Engineer: The target is a gamma-glutamylcyclotransferase AIG2-like domain-containing protein from Cytophagales, possibly just one domain, and the binder is a nanobody.

Target sequence: MLKNARVVKEGIWLNGFSLYSAGWYPLAVRDAAAKIIGDVVMVPDAIWPQLDAYEGEDYKRVYLEQEGVWIYLFRHDPTAFPKIAAGDWLTWWAQQ

Starting nanobody: EVQLVESGGGLVQAGGSLRLSCVASGIKRLSFFMAWYRQPPGNERDWVATIYKGLGLYADSVKGRFTVSRDNAKNTLYLQMNSLEPEDTATYYCWDLPYRIWGQGTLVTVSS

Here is the predicted structure of the unmutated complex.
Amino acid sequence: MLKNARVVKEGIWLNGFSLYSAGWYPLAVRDAAAKIIGDVVMVPDAIWPQLDAYEGEDYKRVYLEQEGVWIYLFRHDPTAFPKIAAGDWLTWWAQQ
Amino acid sequence: EVQLVESGGGLVQAGGSLRLSCVASGIKRLSFFMAWYRQPPGNERDWVATIYKGLGLYADSVKGRFTVSRDNAKNTLYLQMNSLEPEDTATYYCWDLPYRIWGQGTLVTVSS
Repeated sequence: MLKNARVVKEGIWLNGFSLYSAGWYPLAVRDAAAKIIGDVVMVPDAIWPQLDAYEGEDYKRVYLEQEGVWIYLFRHDPTAFPKIAAGDWLTWWAQQ
Repeated sequence: EVQLVESGGGLVQAGGSLRLSCVASGIKRLSFFMAWYRQPPGNERDWVATIYKGLGLYADSVKGRFTVSRDNAKNTLYLQMNSLEPEDTATYYCWDLPYRIWGQGTLVTVSS
């Protein structure tokens, strides 16, 4: 049975990542000196192949064992994109 | 403040079609991650469809009949509902995942 895409944890910080803007959606990359904040969403297992195919070669899906969550990480150099220094997409987006 | 307003619901015969709209205000553009849910009378809210950037994802019960889409210039999320069945009767809500806000809903009644 298909589970809904519901928020199961709100506002968690993940250390070791930095955030950039692709205009209207965020990009995450590894960065040992930074952190990002986001929500954890339950995703039905059956949709992962579609989602992986959509994200394509530009992203990789990584499991964060301590947090028990998956994250898509951008595979390329992000420095052409604006950096979101606070690691907080929603606050940044609200100001645009 | 960010607000979502659904419209387009109504009474329709089985086999018919409706197009729902969800207009966002208080933001420049729709969030990249939005969804449609529905609540049948006396039941819990059920997931219907999600739009993630340009990708539409669907519950099995609506796959092939419903299409989610967005028009970022109009700040509007759409749900095209075709081949409607009485089981589709529900109040339909749009949901903005990043802001964690719901619209107030639009009622769809499908009669046999």

Numbering is sequential along each chain, with no antibody scheme. How does the design sit?

Analyst: All structures and binding effects here are computed and would need experimental confirmation. In CDR1, Phe32 lies against target Trp24, Tyr25, Pro26 and Trp89. CDR2 covers the target helix carrying Leu51, Tyr54 and Glu55, while CDR3 stretches from target Leu90 and Trp93 to the acidic Glu10 and Asp39. Framework Tyr37 and Trp47 meet target Asn4. This design is our first template, meaning the best so far.

Engineer: In CDR1, Arg29 hydrogen-bonds to the target's Gly23 backbone and touches its Trp93, which Ser31 grazes. CDR3's Leu97 contacts target Val7 and Val41. Does R29W/S31F/L97Y raise binding?

Analyst: It doesn't; predicted binding falls. Trp29 and Phe31 spread across the target's tryptophan-rich surface, and Tyr97 hydrogen-bonds to target Asp39. But the Gly23 bond goes, as do contacts with target Val41 and Gln50. The added bulk may shift the binder.

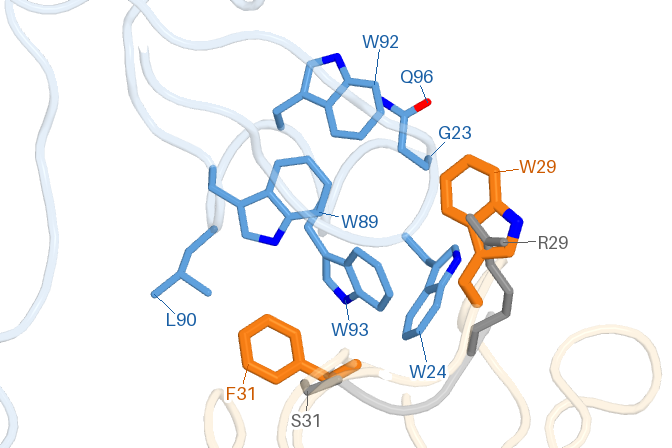
Close-up of R29W/S31F near target Gly23, Trp24, Leu90 and Trp93, with old side chains gray, new ones orange and target residues blue. Here and below, any dashes link polar atoms that lie close in one sampled model; the text goes by what most predictions agree on, which may be fewer bonds.

Engineer: Phe32 sits among target Trp24, Tyr25, Pro26 and Trp89; CDR2's Ala59 has no steady contact. How would you categorise F32L/A59V?

Analyst: Strongly affinity-reducing, as predicted, with no reliable pose. Leucine may be a poor substitute for a flat ring among those aromatics, though A59V could contribute.

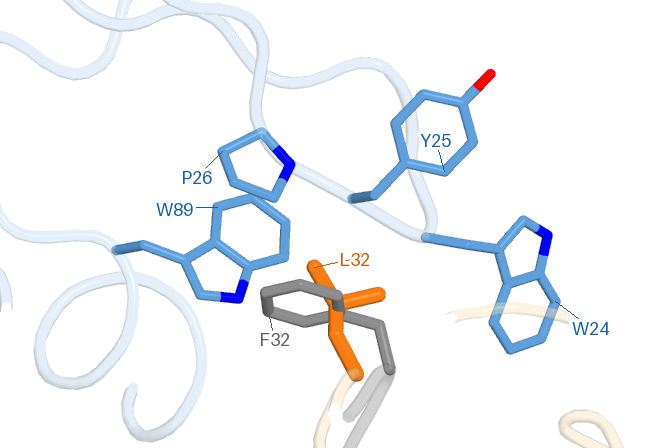
F32L beside target Trp24, Tyr25, Pro26 and Trp89.

Engineer: R29Y/F32G/L55M changes Arg29 and Phe32 again, plus CDR2's Leu55, which rests on target Leu51 and Tyr54. Does it bind more or less avidly?

Analyst: Far less avidly, by prediction, and its placement is uncertain. Glycine removes the Phe32 ring altogether, a plausible cause, but the edits can't be separated.

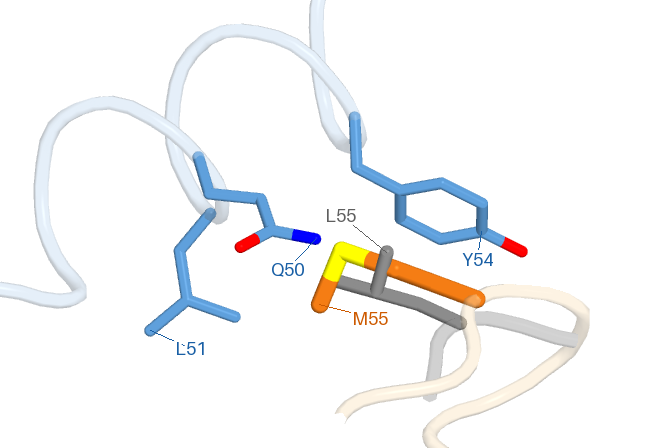
L55M beside target Gln50, Leu51 and Tyr54.

Engineer: CDR2's Gly54 makes a backbone hydrogen bond to target Tyr54, and CDR3's Tyr99 lies on target Leu90 and Trp93. How does G54R/Y99F compare with the template?

Analyst: It outperforms it in predicted affinity and becomes the template. Arg54 keeps the backbone bond and lays its long side chain against target Trp24. Phe99 adds target Ala94, perhaps because a ring without a hydroxyl suits that nonpolar helix face. Either edit could be responsible.

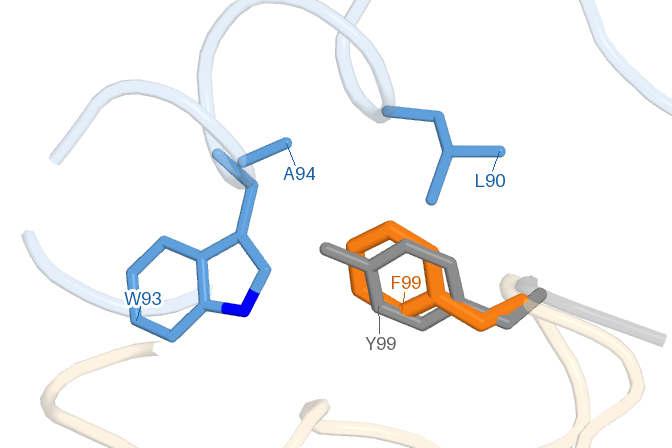
Y99F beside target Leu90, Trp93 and Ala94.

Engineer: CDR2's Lys53 runs along target Trp24, Tyr25 and Tyr54 and salt-bridges to its Glu55. Phe32 occupies its aromatic patch. What does F32Y/K53W do to the bound state?

Analyst: The modelled bound state is badly destabilised, with no dependable arrangement. Tyrosine keeps a ring, whereas tryptophan cannot make the salt bridge, so K53W is the likelier culprit.

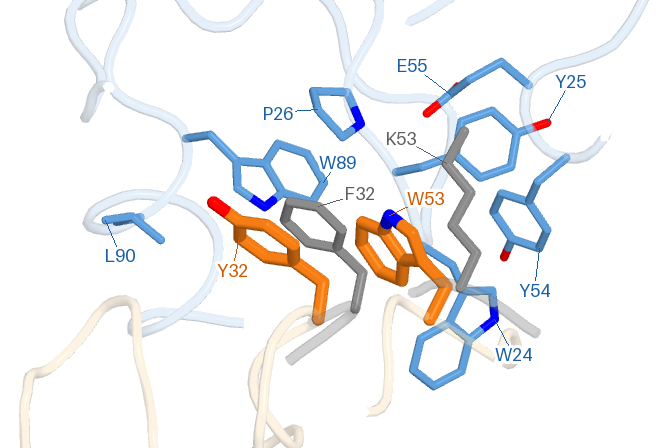
F32Y/K53W near target Trp24, Tyr25, Tyr54, Glu55 and Trp89.

Engineer: Ser31 skims target Trp93, CDR1's Phe33 has no steady partner, and Arg54 contacts target Trp24 and Tyr54. Would I regret ordering S31Y/F33E/R54W?

Analyst: Probably; predicted binding gets much worse, and no clear pose emerges. Two bulky rings might crowd the interface, or a charge replacing Phe33 might unsettle the loop.

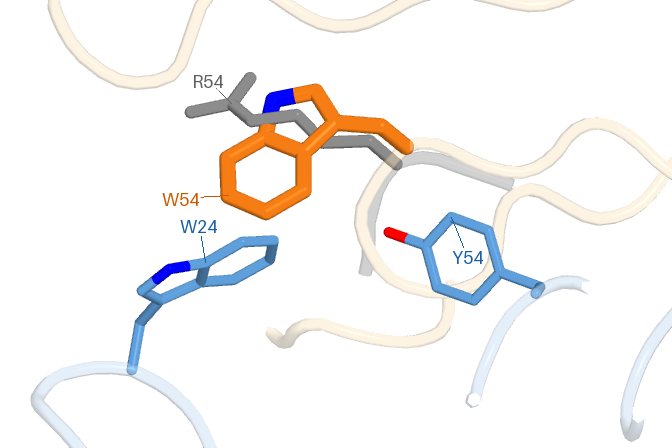
R54W beside target Trp24 and Tyr54.

Engineer: Arg29 now touches only target Trp93, and Lys53 pairs with target Glu55. Does R29Y/K53R raise binding?

Analyst: It doesn't; the prediction is weaker binding. Tyr29 and Arg53 keep the same partners, salt bridge included, although binder Tyr52 stops packing against target Glu55. The contacts explain little here.

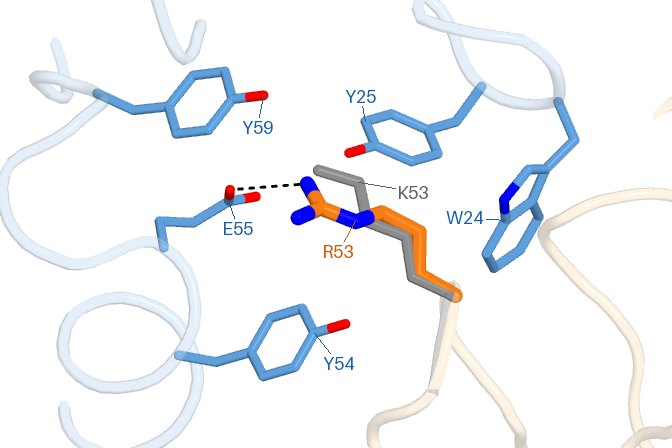
K53R beside target Trp24, Tyr25, Tyr54 and Glu55.

Engineer: Leu55 contacts target Gln50, Leu51 and Tyr54, CDR2's Leu57 brushes target Ile47 and Gln50, and Phe32 sits as before. Categorise F32V/L55Q/L57F.

Analyst: Strongly affinity-reducing in the prediction, without a trustworthy pose. Valine lacks the ring's reach, and glutamine puts a polar group against a hydrophobic stretch of helix; either might matter.

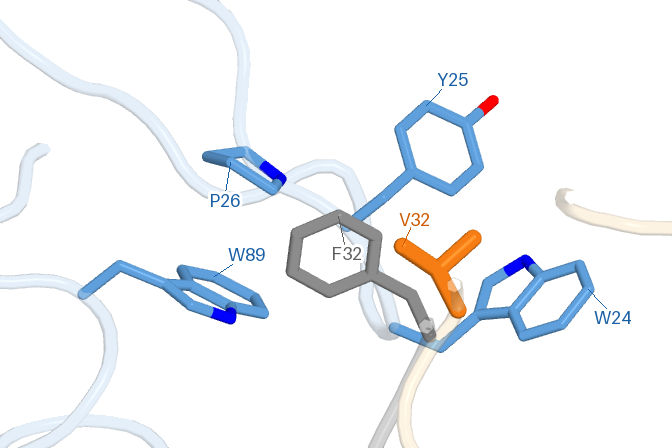
F32V beside target Trp24, Tyr25, Pro26 and Trp89.

Engineer: Arg54 leans on target Trp24, Leu57 brushes target Ile47 and Gln50, and CDR3's Pro98 just reaches target Leu90. Is R54I/L57P/P98I more or less avid than the template?

Analyst: It is expected to be far less avid, and cannot be placed reliably. A branched residue where glycine began, or proline at 57, may distort CDR2.

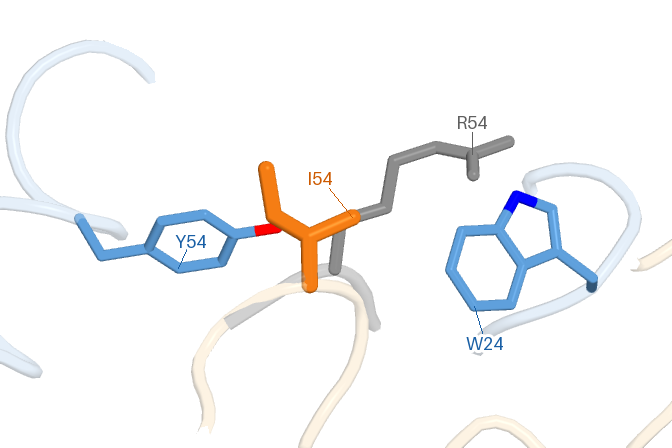
R54I beside target Trp24 and Tyr54.

Engineer: F32Y/P98V alters the ring against target Trp24, Tyr25, Pro26 and Trp89, along with the proline grazing target Leu90. How does it compare?

Analyst: It beats the template in predicted affinity and replaces it. Tyr32 keeps the same partners, while Val98 settles against target Trp89 and Leu90, plausibly improving hydrophobic coverage. Binder Ser31 gains a hydrogen bond to target Trp93, and binder Lys28 and Phe33 pick up target Gln96 and Val41. Tyrosine's fit here also points to K53W in the earlier pairing.

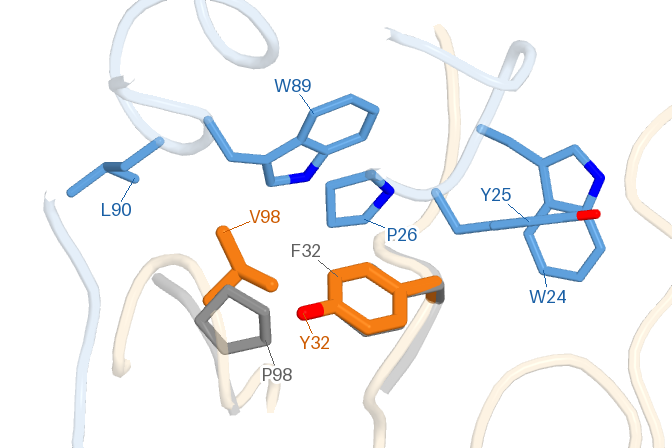
F32Y/P98V beside target Trp24, Tyr25, Pro26, Trp89 and Leu90.

Engineer: CDR2's Tyr52 lies on target Leu51, Tyr54 and Glu55, hydrogen-bonding to the last. Leu57 touches target Ile47. How does Y52F/L57I affect the bound state?

Analyst: Its predicted stability is about unchanged, so the template stays. Both residues keep their packing, while the hydrogen bonds to target Glu55 and, from binder Arg29, to target Gly23 disappear. The hydroxyl seems dispensable in this setting.

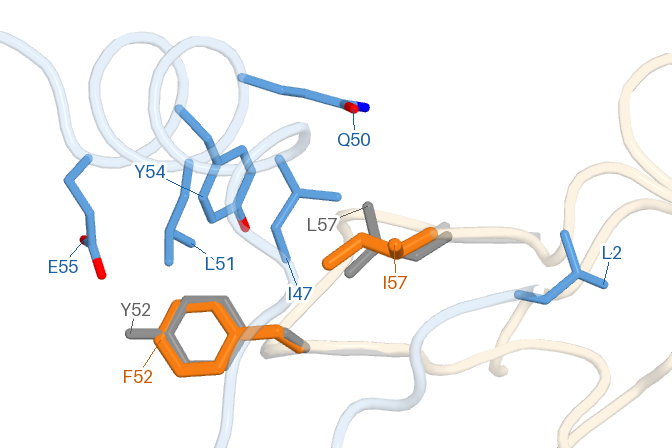
Y52F/L57I beside target Ile47, Leu51, Tyr54 and Glu55.

Engineer: Tyr32 occupies the aromatic patch. In CDR2, Thr50 has no steady contact and Gly56 lightly touches target Gln50. Would I regret ordering Y32F/T50M/G56P?

Analyst: No, predicted binding improves, and this becomes the template. Phe32 keeps the same partners, Met50 grazes target Ala5 and Val43, and Pro56 still skims target Gln50. Binder Phe33 loses target Val41, but framework Tyr37 gains a hydrogen bond to the target's Ala5 backbone, and framework Trp47 bonds through its backbone to target Asn4 and packs against Ala5. Methionine may help seat the framework, or proline may stiffen CDR2.

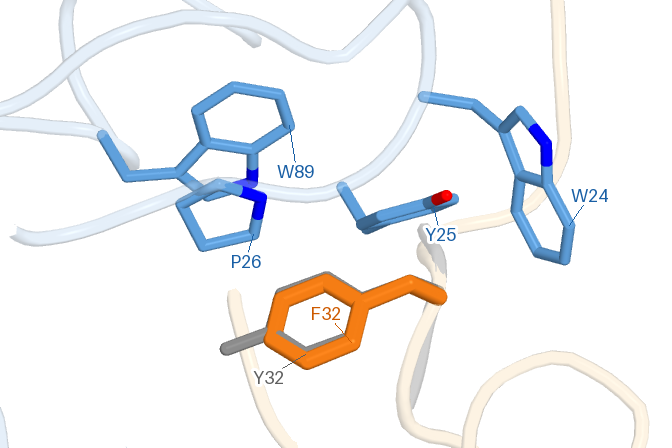
Y32F beside target Trp24, Tyr25, Pro26 and Trp89.

Engineer: Ser31 hydrogen-bonds to target Trp93, and Leu57 contacts target Ile47 and Gln50. Does S31T/L57M raise binding?

Analyst: It doesn't; predicted binding drops sharply. Thr31 loses the bond and Met57 keeps only Ile47. Binder Met50 moves onto target Ala5, but binder Trp47 leaves target Ala5 and Pro44, and Val98 leaves target Trp89. These modest edits seem to disturb the wider fit.

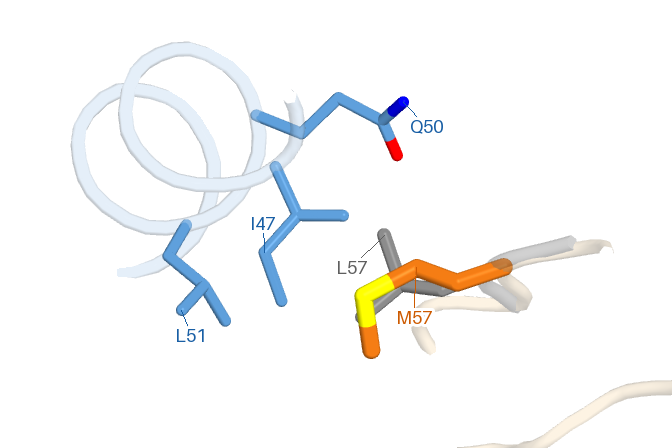
L57M beside target Ile47, Gln50 and Leu51.

Engineer: CDR3's Arg100 salt-bridges to target Glu10 and Asp39, and Leu57 lies on target Ile47 and Gln50. Categorise L57V/R100E.

Analyst: Affinity-reducing, according to the prediction. Glu100 puts a negative charge beside both target acids, probably exchanging attraction for repulsion. The shorter Val57 also loses Gln50, and binder Val98 loses target Trp89, although Phe33 regains target Val41.

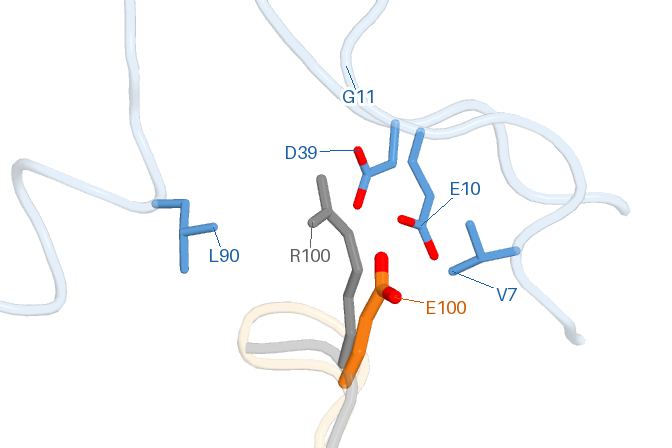
R100E near target Val7, Glu10 and Asp39.

Engineer: CDR1's Leu30 hardly reaches target Trp93, while Tyr52 holds target Leu51, Tyr54 and Glu55. Does L30W/Y52F bind more or less avidly?

Analyst: Much less avidly, by prediction. Trp30 only brushes target Trp24 and Trp93, and Phe52 retains just Tyr54. Binder Ser31 loses its hydrogen bond and Val98 its contact with target Trp89. Y52F was tolerated alongside L57I, so the bulky tryptophan is the likelier cause, though the template has since changed.

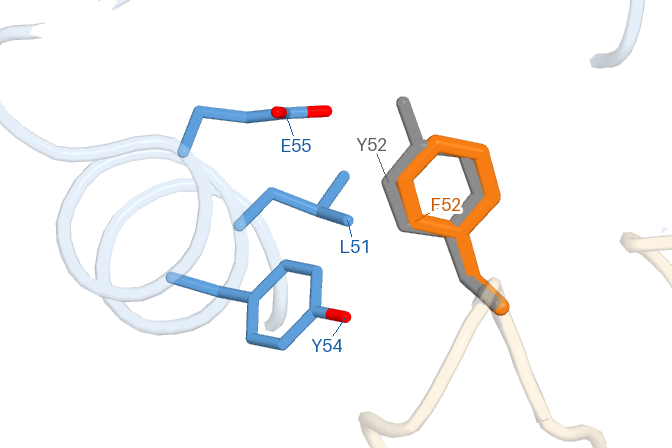
Y52F beside target Leu51, Tyr54 and Glu55.

Engineer: Phe33 grazes target Val41, and Leu97 rests on it. How does F33Y/L97Y compare with the template?

Analyst: It matches it closely in predicted affinity, so the template stays. Tyr33 skims target Val41 and Val43. Tyr97 keeps Val41 and hydrogen-bonds to the target's Ala5 backbone, but binder Trp47 loses its bond to target Asn4. Gain and loss may cancel.

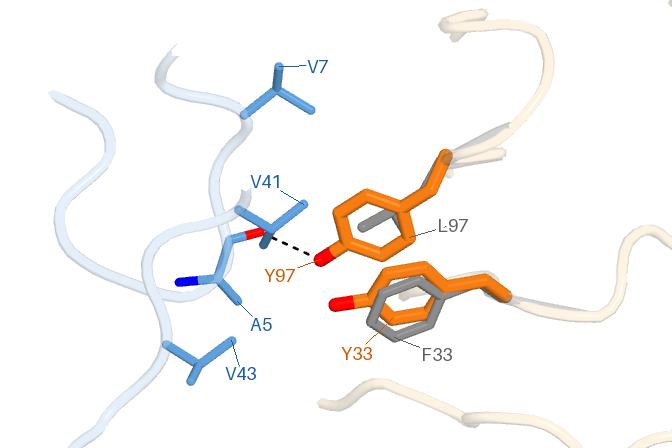
F33Y/L97Y beside target Ala5, Val7, Val41 and Val43.

Engineer: Leu30 skims target Trp93, Leu55 covers target Leu51 and Tyr54, and Arg100 pairs with target Glu10 and Asp39. What does L30Y/L55D/R100T do to the bound state?

Analyst: It is severely destabilised in the model, with no convincing pose. Aspartate brings charge to a hydrophobic contact and threonine gives up the salt bridges, so the damage could be shared.

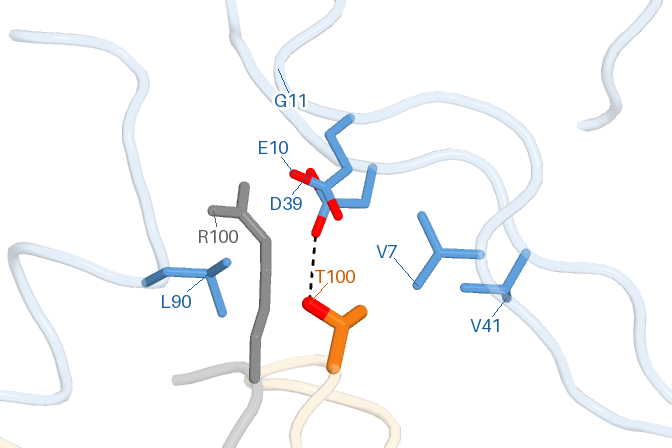
R100T near target Val7, Glu10 and Asp39.

Engineer: Phe32 contacts target Trp24, Tyr25, Pro26 and Trp89; Phe99 contacts target Leu90, Trp93 and Ala94. Would I regret ordering F32P/F99Y?

Analyst: Probably; predicted binding is far worse. Pro32 touches only target Trp24 and Trp93. Tyr99 hydrogen-bonds to Trp93 but leaves Leu90. Binder Leu30 gains a backbone bond to target Trp24, while Ser31 loses its bond. Tyr99 was compatible with the starting pose, so the missing ring at 32 probably matters more.

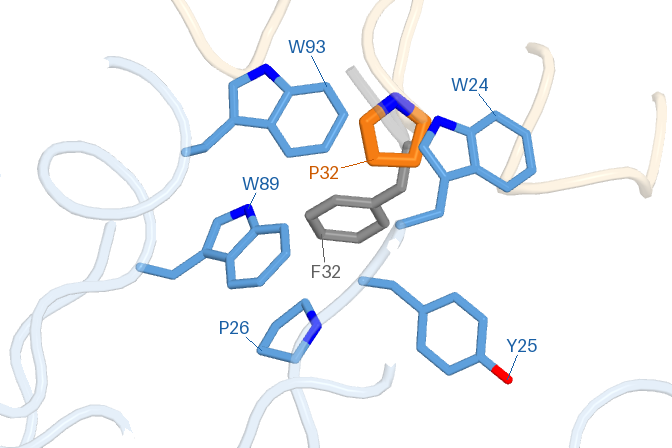
F32P beside target Trp24, Tyr25, Pro26, Trp89 and Trp93.

Engineer: Which design is best overall?

Analyst: The one carrying T50M/G54R/G56P/P98V/Y99F, with position 32 back at phenylalanine. It is predicted to bind far better than the start, with a confidently modelled interface.

Final nanobody: EVQLVESGGGLVQAGGSLRLSCVASGIKRLSFFMAWYRQPPGNERDWVAMIYKRLPLYADSVKGRFTVSRDNAKNTLYLQMNSLEPEDTATYYCWDLVFRIWGQGTLVTVSS

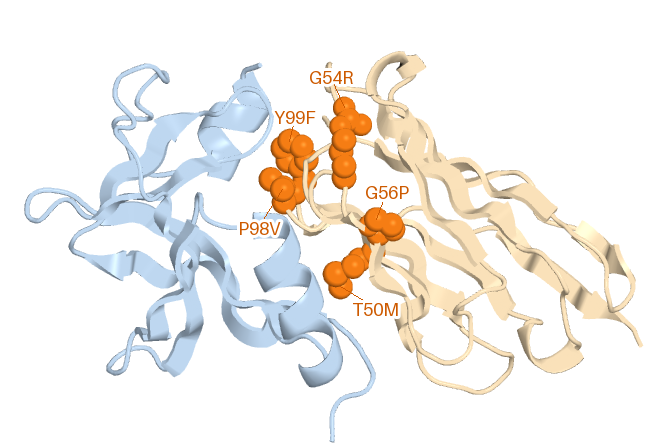
The whole final complex, target pale blue and binder pale orange, with side chains that differ from the start as orange spheres.

Engineer: What does this target want from a binder?

Analyst: The predictions favor phenylalanine or tyrosine at binder position 32, against target Trp24, Tyr25, Pro26 and Trp89. Every variant without an aromatic there fares far worse, though each carries other edits too.

They favor positive charges facing the target's acids: Lys53 at Glu55, and Arg100 at Glu10 and Asp39. Along the helix from target Ile47 to Glu55, they favor a ring at binder position 52 and leucines at 55 and 57, with isoleucine tolerated at 57. Val98 and Phe99 cover the nonpolar face around target Leu90, Arg54 rests on target Trp24, and the small Ser31 bonds to target Trp93. Met50 and Pro56 arrive together with closer framework contact at target Asn4 and Ala5.

The predictions argue against bulky rings at binder positions 29 to 31, tryptophan at 53, polar or acidic residues at 55, and losing the positive charge at 100. Since the edits always come in groups, these single-position preferences remain inferences.